# Editing a minibinder against the ribonuclease 3 DRBM domain

Target, the double-stranded RNA-binding (DRBM) domain of *Mesoplasma florum* ribonuclease 3: DYKSELQEIIQAEIRSDLEYRVESQKHIEKDNKIEYTVSVNLDGKKYGIGTGFSKQEASQNAAKDCLNKLKK

Starting binder, 74 residues: SNGLSEEERIRILERAISLAEARDRVNARIARKLREARRRGGRDRRLLRQISIDIMRSRLAAMRILSRINELLQ

In silico complex, binder last:
Amino acid sequence: DYKSELQEIIQAEIRSDLEYRVESQKHIEKDNKIEYTVSVNLDGKKYGIGTGFSKQEASQNAAKDCLNKLKK
Amino acid sequence: SNGLSEEERIRILERAISLAEARDRVNARIARKLREARRRGGRDRRLLRQISIDIMRSRLAAMRILSRINELLQ
């Protein structure tokens, strides 16, 4: 669970306002689905972005994107 | 530069300083855990995972410091 992994990395002693924000959504006519684009933000600044066919999936992919930057 | 007052610039720097001080504490913790890992022969996987997490915490702090500096460089 990427969202949980990212939460573990964020320290309480560094005050952080962790927020997942839907940036856009797009109707995919071929599949009649909505693709969500979600960012993960700390204190109003973006640290990851992801997409998915649900807000939860997109949020998990945003967290994964952030974690990947931290693991390099 | 981008319409920020001197007071706003100083507040951004104060947050960057706070992040840097927190990062110093995390880095010190990494060093302590690395010395302990050495004493244990490098085979304590739980300790190594803790070190990896702390390294990621240090990297995140660095990214946040840079973000604050980039606000000032605009």

Every structure and binding outcome described here was computed, and none was measured.

The site had a nonpolar middle formed by target Ile9, Ile10, Ile14, Leu42, Tyr47 and Leu70. Around it lay the target's acidic Glu8, Glu13 and Asp43, along with Lys45 and the C-terminal lysines. The starting binder met this surface mainly through helix 2, while helix 1 lay against the target loop carrying Glu13 and Ile14. Each variant was made from, and compared with, the best design at that point, called the parent.

## The contact face of helix 2

The first variant changed binder arginine 64 to methionine, and predicted affinity increased greatly relative to the parent. Arg64 had hydrogen-bonded to target Ser16, formed a salt bridge with Asp43 and rested against Tyr47. Met64 gave up the polar bonds, kept Tyr47 and reached target Ile14 and Leu42, while binder Leu60 and Arg15 also gained contact with Ile14. Covering this nonpolar patch was probably worth more than the lost bonds. The variant became the parent.

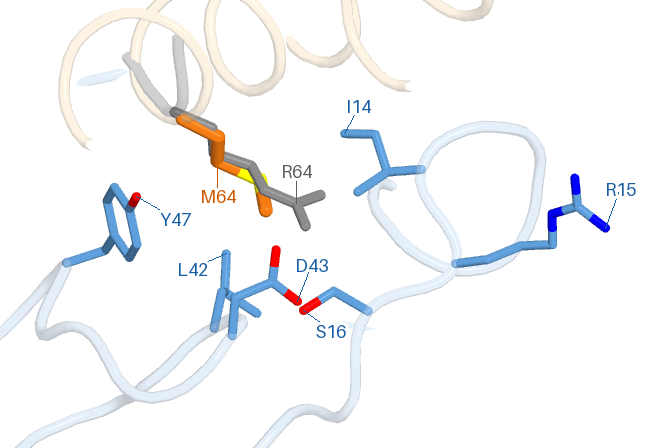
Arginine 64 to methionine, with the old side chain in gray, the new one in orange, and target residues including Ile14, Leu42, Asp43 and Tyr47 in blue. These views use one predicted model apiece and draw its polar contacts as dashes; the text goes by what most predictions agree on, which may be fewer bonds.

Introduced into the parent, alanine 61 to leucine and methionine 64 to leucine produced a large loss in predicted binding. Leu61 touched target Ile14, as alanine had. Leu64 kept target Leu42 and Tyr47 but lost Ile14, and binder Arg68 lost its salt bridge to target Asp43. Branched leucine may have lacked methionine's reach, although added bulk at 61 could also have contributed.

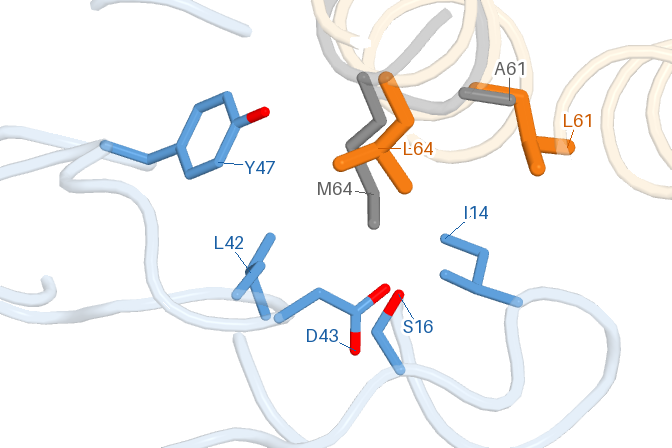
Methionine 64 to leucine and alanine 61 to leucine, beside target Ile14, Leu42 and Tyr47.

Following glycine 3 to asparagine and serine 67 to aspartate, the complex showed essentially unchanged predicted binding. Binder position 3 had no lasting target contact in either form. Ser67 had only grazed target Lys45 and Tyr47, whereas Asp67 lay against Tyr47 and hydrogen-bonded to it. The cost of stripping water from a carboxylate may have offset that bond. Neither edit was kept.

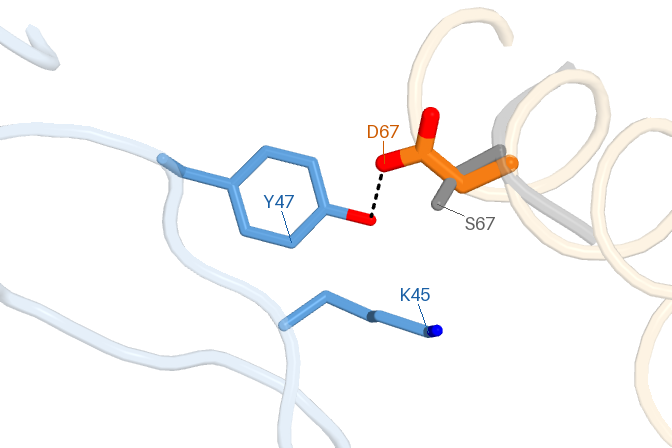
Serine 67 to aspartate, with target Lys45 and Tyr47.

## The charged rim, the core and the outer surface

Arginine 15 to valine and glutamate 71 to valine in the binder produced looser predicted binding than the parent's. Binder Arg15 had bonded to the backbone of target Ile14 and paired with Asp43, and binder Glu71 had paired with target Lys45. Val15 held no contact, and Val71 merely brushed Lys45. Losing polar links at the rim plausibly explained the decline, though each edit's share was unknown.

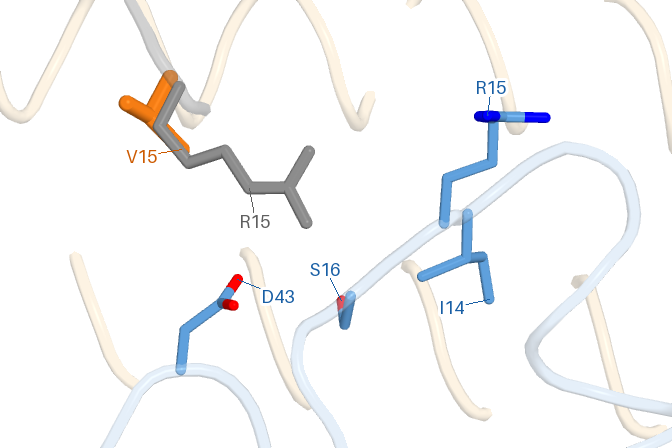
Binder arginine 15 to valine, near target Ile14, Ser16 and Asp43.

The next variant carried alanine 22 to glycine and leucine 60 to phenylalanine, and predicted affinity decreased sharply. Gly22 lost most of alanine's contact with target Glu13. Leu60 had nestled against target Ile14, Leu42 and Leu70, and Phe60 additionally reached Leu6, Ile10, Tyr47 and Cys66. The ring may have crowded the target's core, or glycine may have loosened helix 1; this pair could not distinguish the two.

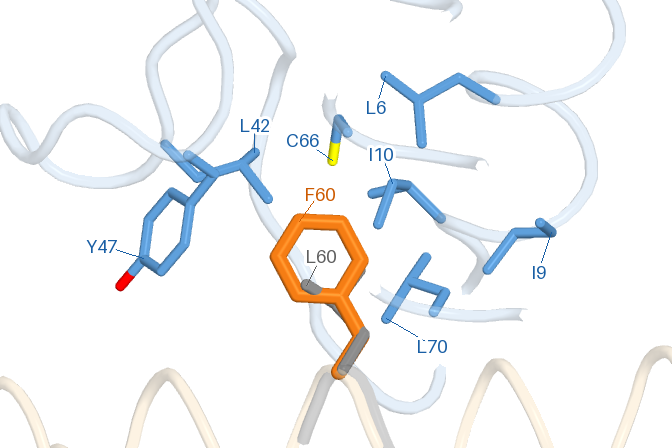
Leucine 60 to phenylalanine, among target Leu6, Ile10, Leu42, Tyr47, Cys66 and Leu70.

Introduced alone, arginine 68 to glutamate produced a loss in predicted binding. Arg68 had formed a salt bridge with target Asp43 while sitting near the like charge of Lys45. Glu68 paired with Lys45 instead, and binder Ala61 lost touch with target Ile14. Removing an apparent repulsion did not help, which suggested that Asp43 was the more valuable partner for this position.

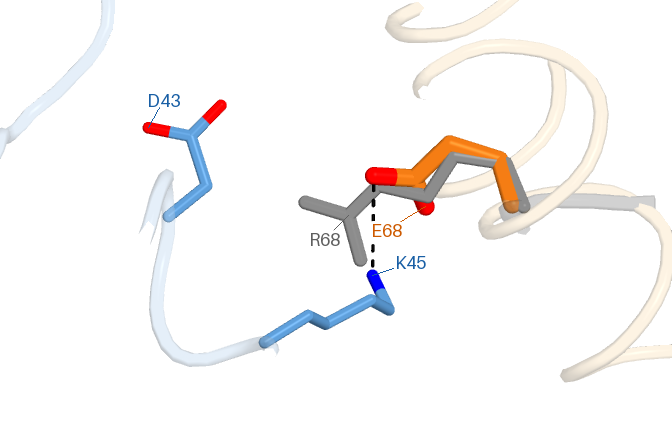
Arginine 68 to glutamate, with target Asp43 and Lys45.

After glycine 3 to asparagine and arginine 40 to lysine, modelled binding was about the same. Neither binder position engaged the target consistently before or after, so the edits presumably left the interface undisturbed. The parent was retained.

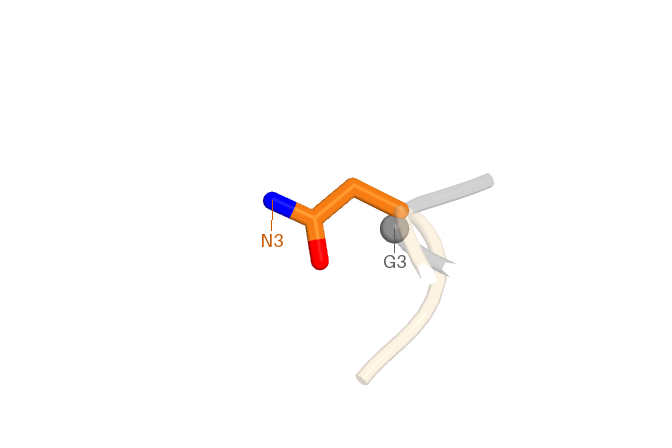
Glycine 3 to asparagine, with no target residue near enough to draw.

Compared with the parent, leucine 19 to glycine and glutamate 71 to aspartate gave looser predicted binding. Gly19 lost leucine's faint contact with target Ile14, while Asp71 preserved the salt bridge to target Lys45. Elsewhere, binder Arg15 let go of target Ile14 and Asp43, and binder Ala61 left Ile14. Glycine may have unsettled helix 1 a turn from Arg15, but the shorter acid at 71 could not be ruled out.

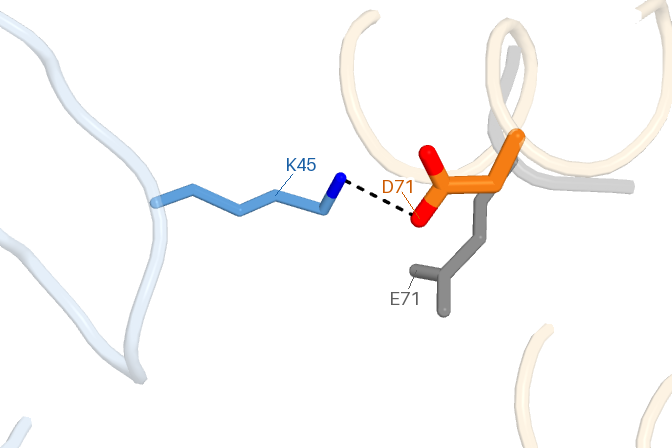
Glutamate 71 to aspartate, beside target Lys45.

With arginine 46 to alanine on the binder, predicted affinity roughly matched the parent's. Neither side chain at this helix 2 position made a persistent target contact, so the charge appeared dispensable for binding. The edit was not carried forward.

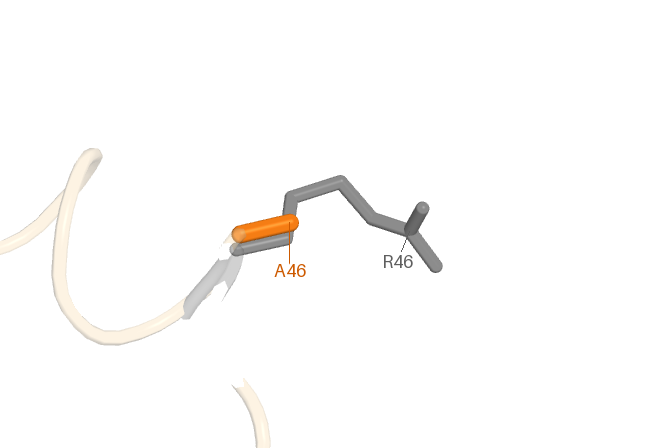
Arginine 46 to alanine, with no target residue within drawing range.

## The nonpolar pocket and the adjoining loop

Placed in the parent, leucine 60 to histidine produced a large loss in predicted binding. Leucine had sat among target Ile14, Leu42 and Leu70. The variant could not be placed reliably on the target, so its contacts were uncertain. A polar ring would probably be costly to bury in such greasy surroundings.

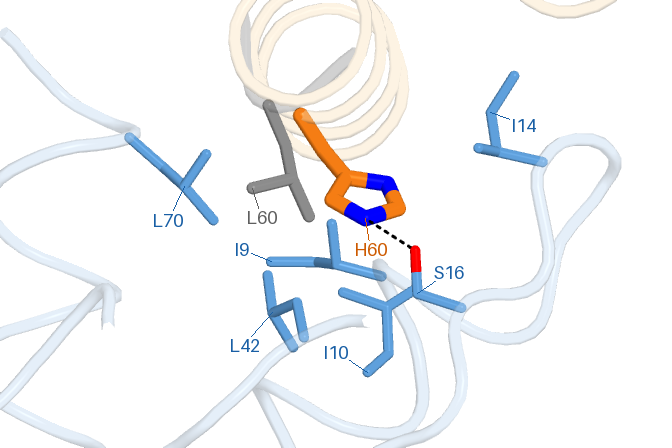
Leucine 60 to histidine, with target Ile10, Ile14, Leu42 and Leu70.

Following leucine 60 to phenylalanine on its own, the complex showed severely impaired predicted binding. The ring kept leucine's partners and again extended to target Leu6, Ile10, Tyr47 and Cys66. This edit was therefore enough for a large loss without glycine at binder position 22. Touching more of the target did not mean fitting it better, and the pocket was probably too tight for a rigid ring.

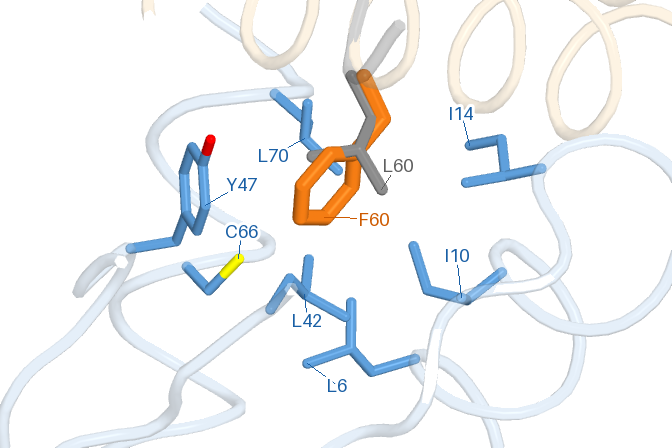
Leucine 60 to phenylalanine, surrounded by target Leu6, Ile10, Ile14, Leu42, Tyr47, Cys66 and Leu70.

Arginine 15 to phenylalanine and arginine 57 to lysine in the binder produced weaker computed binding. Phe15 leaned on target Asp43 but could form neither the salt bridge nor the bond to Ile14's backbone. Lys57 traded hydrogen bonds to the backbone of target Glu8 and Ile9 for a Glu13 salt bridge and contact with Ile14. Binder Arg68 also lost target Asp43. The new contacts apparently did not repay the lost polar bonds.

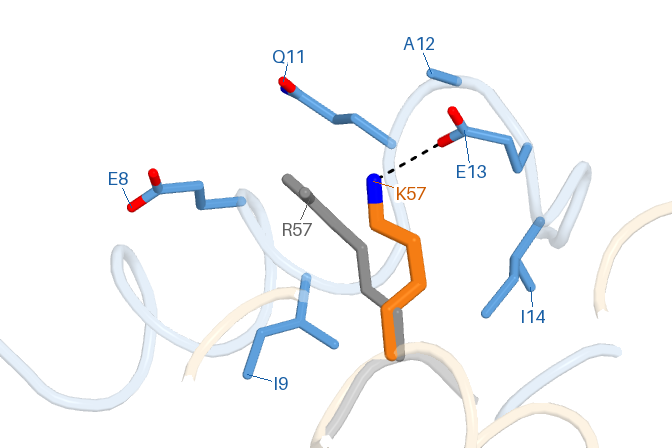
Arginine 57 to lysine, along target Glu8, Ile9, Glu13 and Ile14.

Another variant combined alanine 22 to histidine with leucine 60 to tyrosine, and predicted affinity fell far below the parent's. His22 added target Ile14 to alanine's contact with Glu13. Tyr60 kept leucine's partners, added target Ile10 and hydrogen-bonded to Ser16. However, binder Arg15 and Arg57 lost backbone bonds to target Ile14 and Ile9, respectively. The result fitted a pocket intolerant of rings, though His22 may have shared the blame.

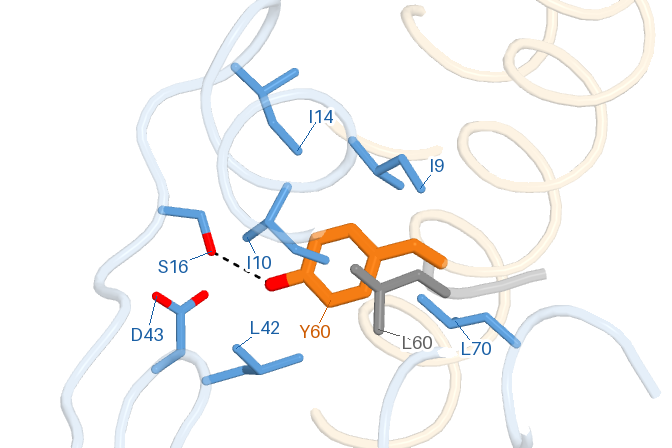
Leucine 60 to tyrosine, near target Ile10, Ile14, Ser16, Leu42 and Leu70.

Introduced together, aspartate 24 to lysine and alanine 61 to isoleucine produced little net change in predicted binding. Binder position 24 stayed out of the interface, and Ile61 met target Ile14 as alanine had. Binder Arg57 gained a salt bridge to target Glu13 without evident benefit. Position 61 seemed to have room for a larger side chain, but neither edit was kept.

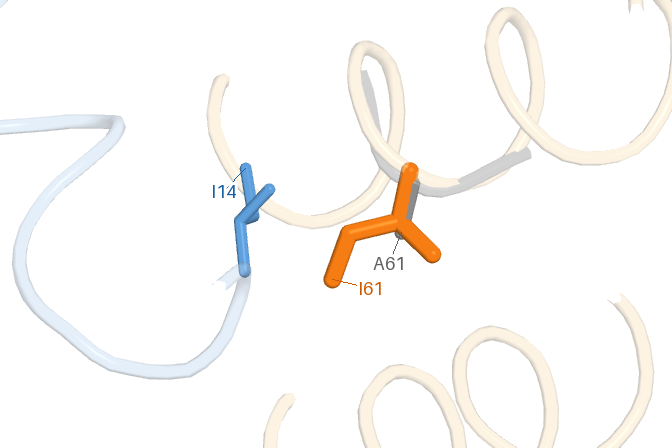
Alanine 61 to isoleucine, next to target Ile14.

Following arginine 29 to tyrosine and methionine 63 to histidine, modelled binding was impaired. Tyr29 touched target Glu13 in place of a salt bridge, although binder Arg25 took up that pairing. Met63 had lain against target Tyr47, whereas His63 only skimmed Tyr47, Lys69 and Leu70. Poorer nonpolar cover of Tyr47 was a plausible cause, but neither edit was tested alone.

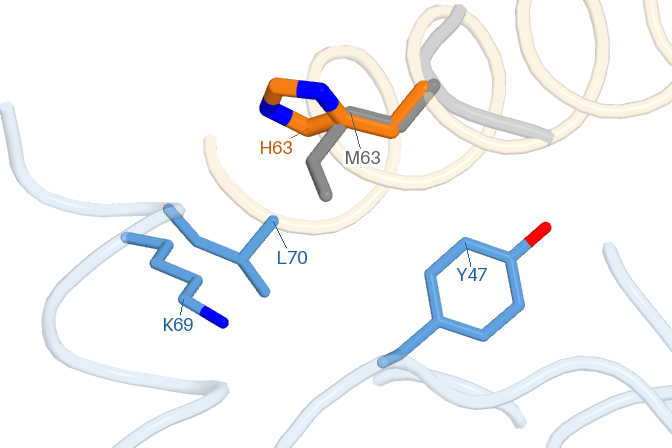
Methionine 63 to histidine, with target Tyr47, Lys69 and Leu70.

Alanine 22 to serine and alanine 61 to isoleucine gave predicted binding about equivalent to the parent's. Where alanine had rested on target Glu13, Ser22 hydrogen-bonded to its backbone, and Ile61 again touched target Ile14. Binder Arg49 also gained a salt bridge to target Glu8. Such polar bonds may have added little because water competes for them. The parent stayed in place.

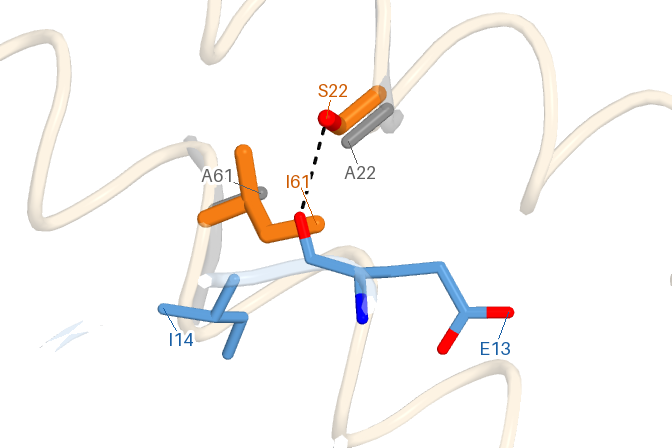
Alanine 22 to serine and alanine 61 to isoleucine, beside target Glu13 and Ile14.

## The edge around target Asp43

In the variant with leucine 19 to phenylalanine and alanine 22 to proline, predicted affinity decreased. Phe19 met target Ile14 more fully than leucine had and reached Asp43, while Pro22 kept the contact with target Glu13. Binder Arg15 and Ala61, however, lost their links to target Ile14. Proline lacks the backbone hydrogen that a helix uses and may have distorted helix 1, or the new ring may have displaced its neighbours.

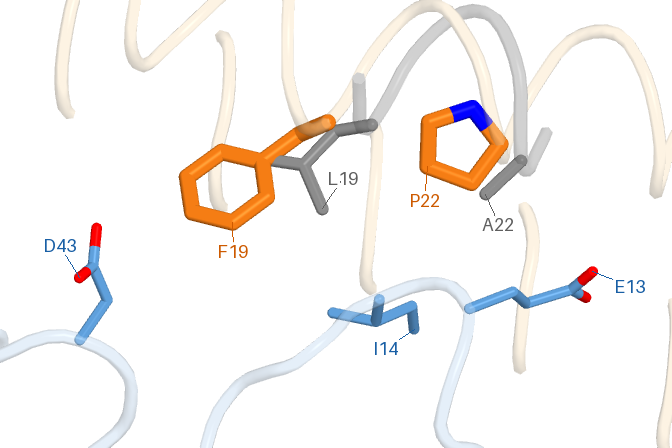
Leucine 19 to phenylalanine and alanine 22 to proline, with target Glu13, Ile14 and Asp43.

Introduced into the parent, leucine 19 to phenylalanine and arginine 68 to asparagine produced a loss in predicted binding. Here Phe19 made only glancing contact with target Ile14 and Asp43. Asn68 hydrogen-bonded to target Lys45 in place of arginine's salt bridge to Asp43, and binder Arg15 lost its bonds to target Ile14 and Asp43. Depriving Asp43 of these positive partners probably contributed.

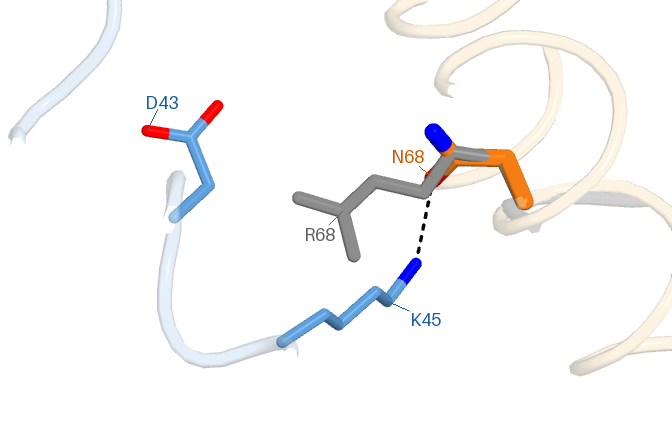
Arginine 68 to asparagine, near target Asp43 and Lys45.

Following alanine 31 to proline and arginine 68 to lysine, the complex showed improved predicted binding. Binder position 31 had no sustained target contact either way. Lys68 kept the salt bridge to target Asp43, settled against that residue and no longer sat close to Lys45. Binder Arg49 paired with target Glu8 and binder Ile53 met target Glu8 and Ile9, while binder Glu71 lost its salt bridge to target Lys45. Lysine may have preserved the attraction with less repulsion, but proline could also have shifted the helices, so neither edit earned sole credit. Both were kept.

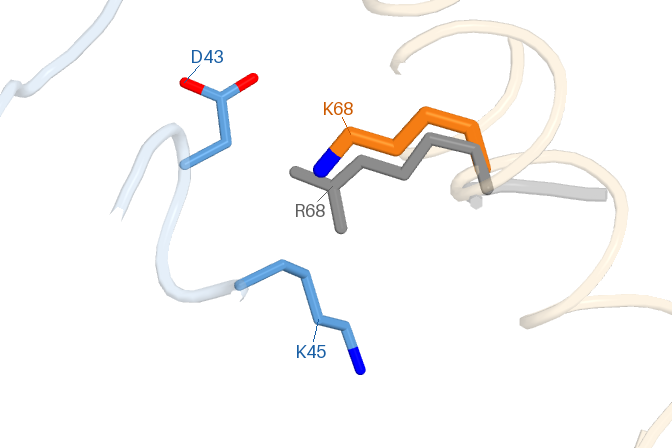
Arginine 68 to lysine, beside target Asp43 and Lys45.

## The interface as a whole

The best design carried arginine 64 to methionine, alanine 31 to proline and arginine 68 to lysine. Its predicted binding was far better than the starting design's, and its interface was modelled with confidence.

Final binder: SNGLSEEERIRILERAISLAEARDRVNARIPRKLREARRRGGRDRRLLRQISIDIMRSRLAAMMILSKINELLQ

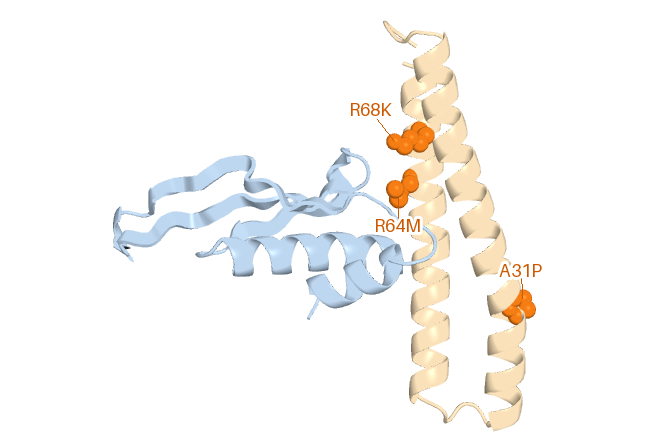
The whole final complex, with the target in pale blue, the binder in pale orange and the side chains that differ from the start as orange spheres.

The predictions favored a helix that laid nonpolar, non-aromatic side chains across the middle of the site. Binder Leu60 suited the pocket of target Ile14, Leu42 and Leu70, and flexible Met64 spanned target Ile14, Leu42 and Tyr47. Binder Met63 and Met56, the latter never edited, extended that cover to target Tyr47 and Ile9, respectively.

At the rim, they favored positive side chains at binder positions 15 and 68 facing target Asp43. The best design also kept Arg57 and Arg59 bonded to the target backbone, and Arg29 and Arg49 paired with target Glu13 and Glu8, though their separate contributions were untested. Alanine or serine served at binder position 22, and alanine or isoleucine at 61.

The predictions argued most clearly against a ring at binder position 60, arginine at 64 and an acid at 68. On the weaker evidence of paired edits, they also disfavored leucine at 64, histidine at 63, nonpolar residues at 15, glycine or phenylalanine at 19, and proline at 22.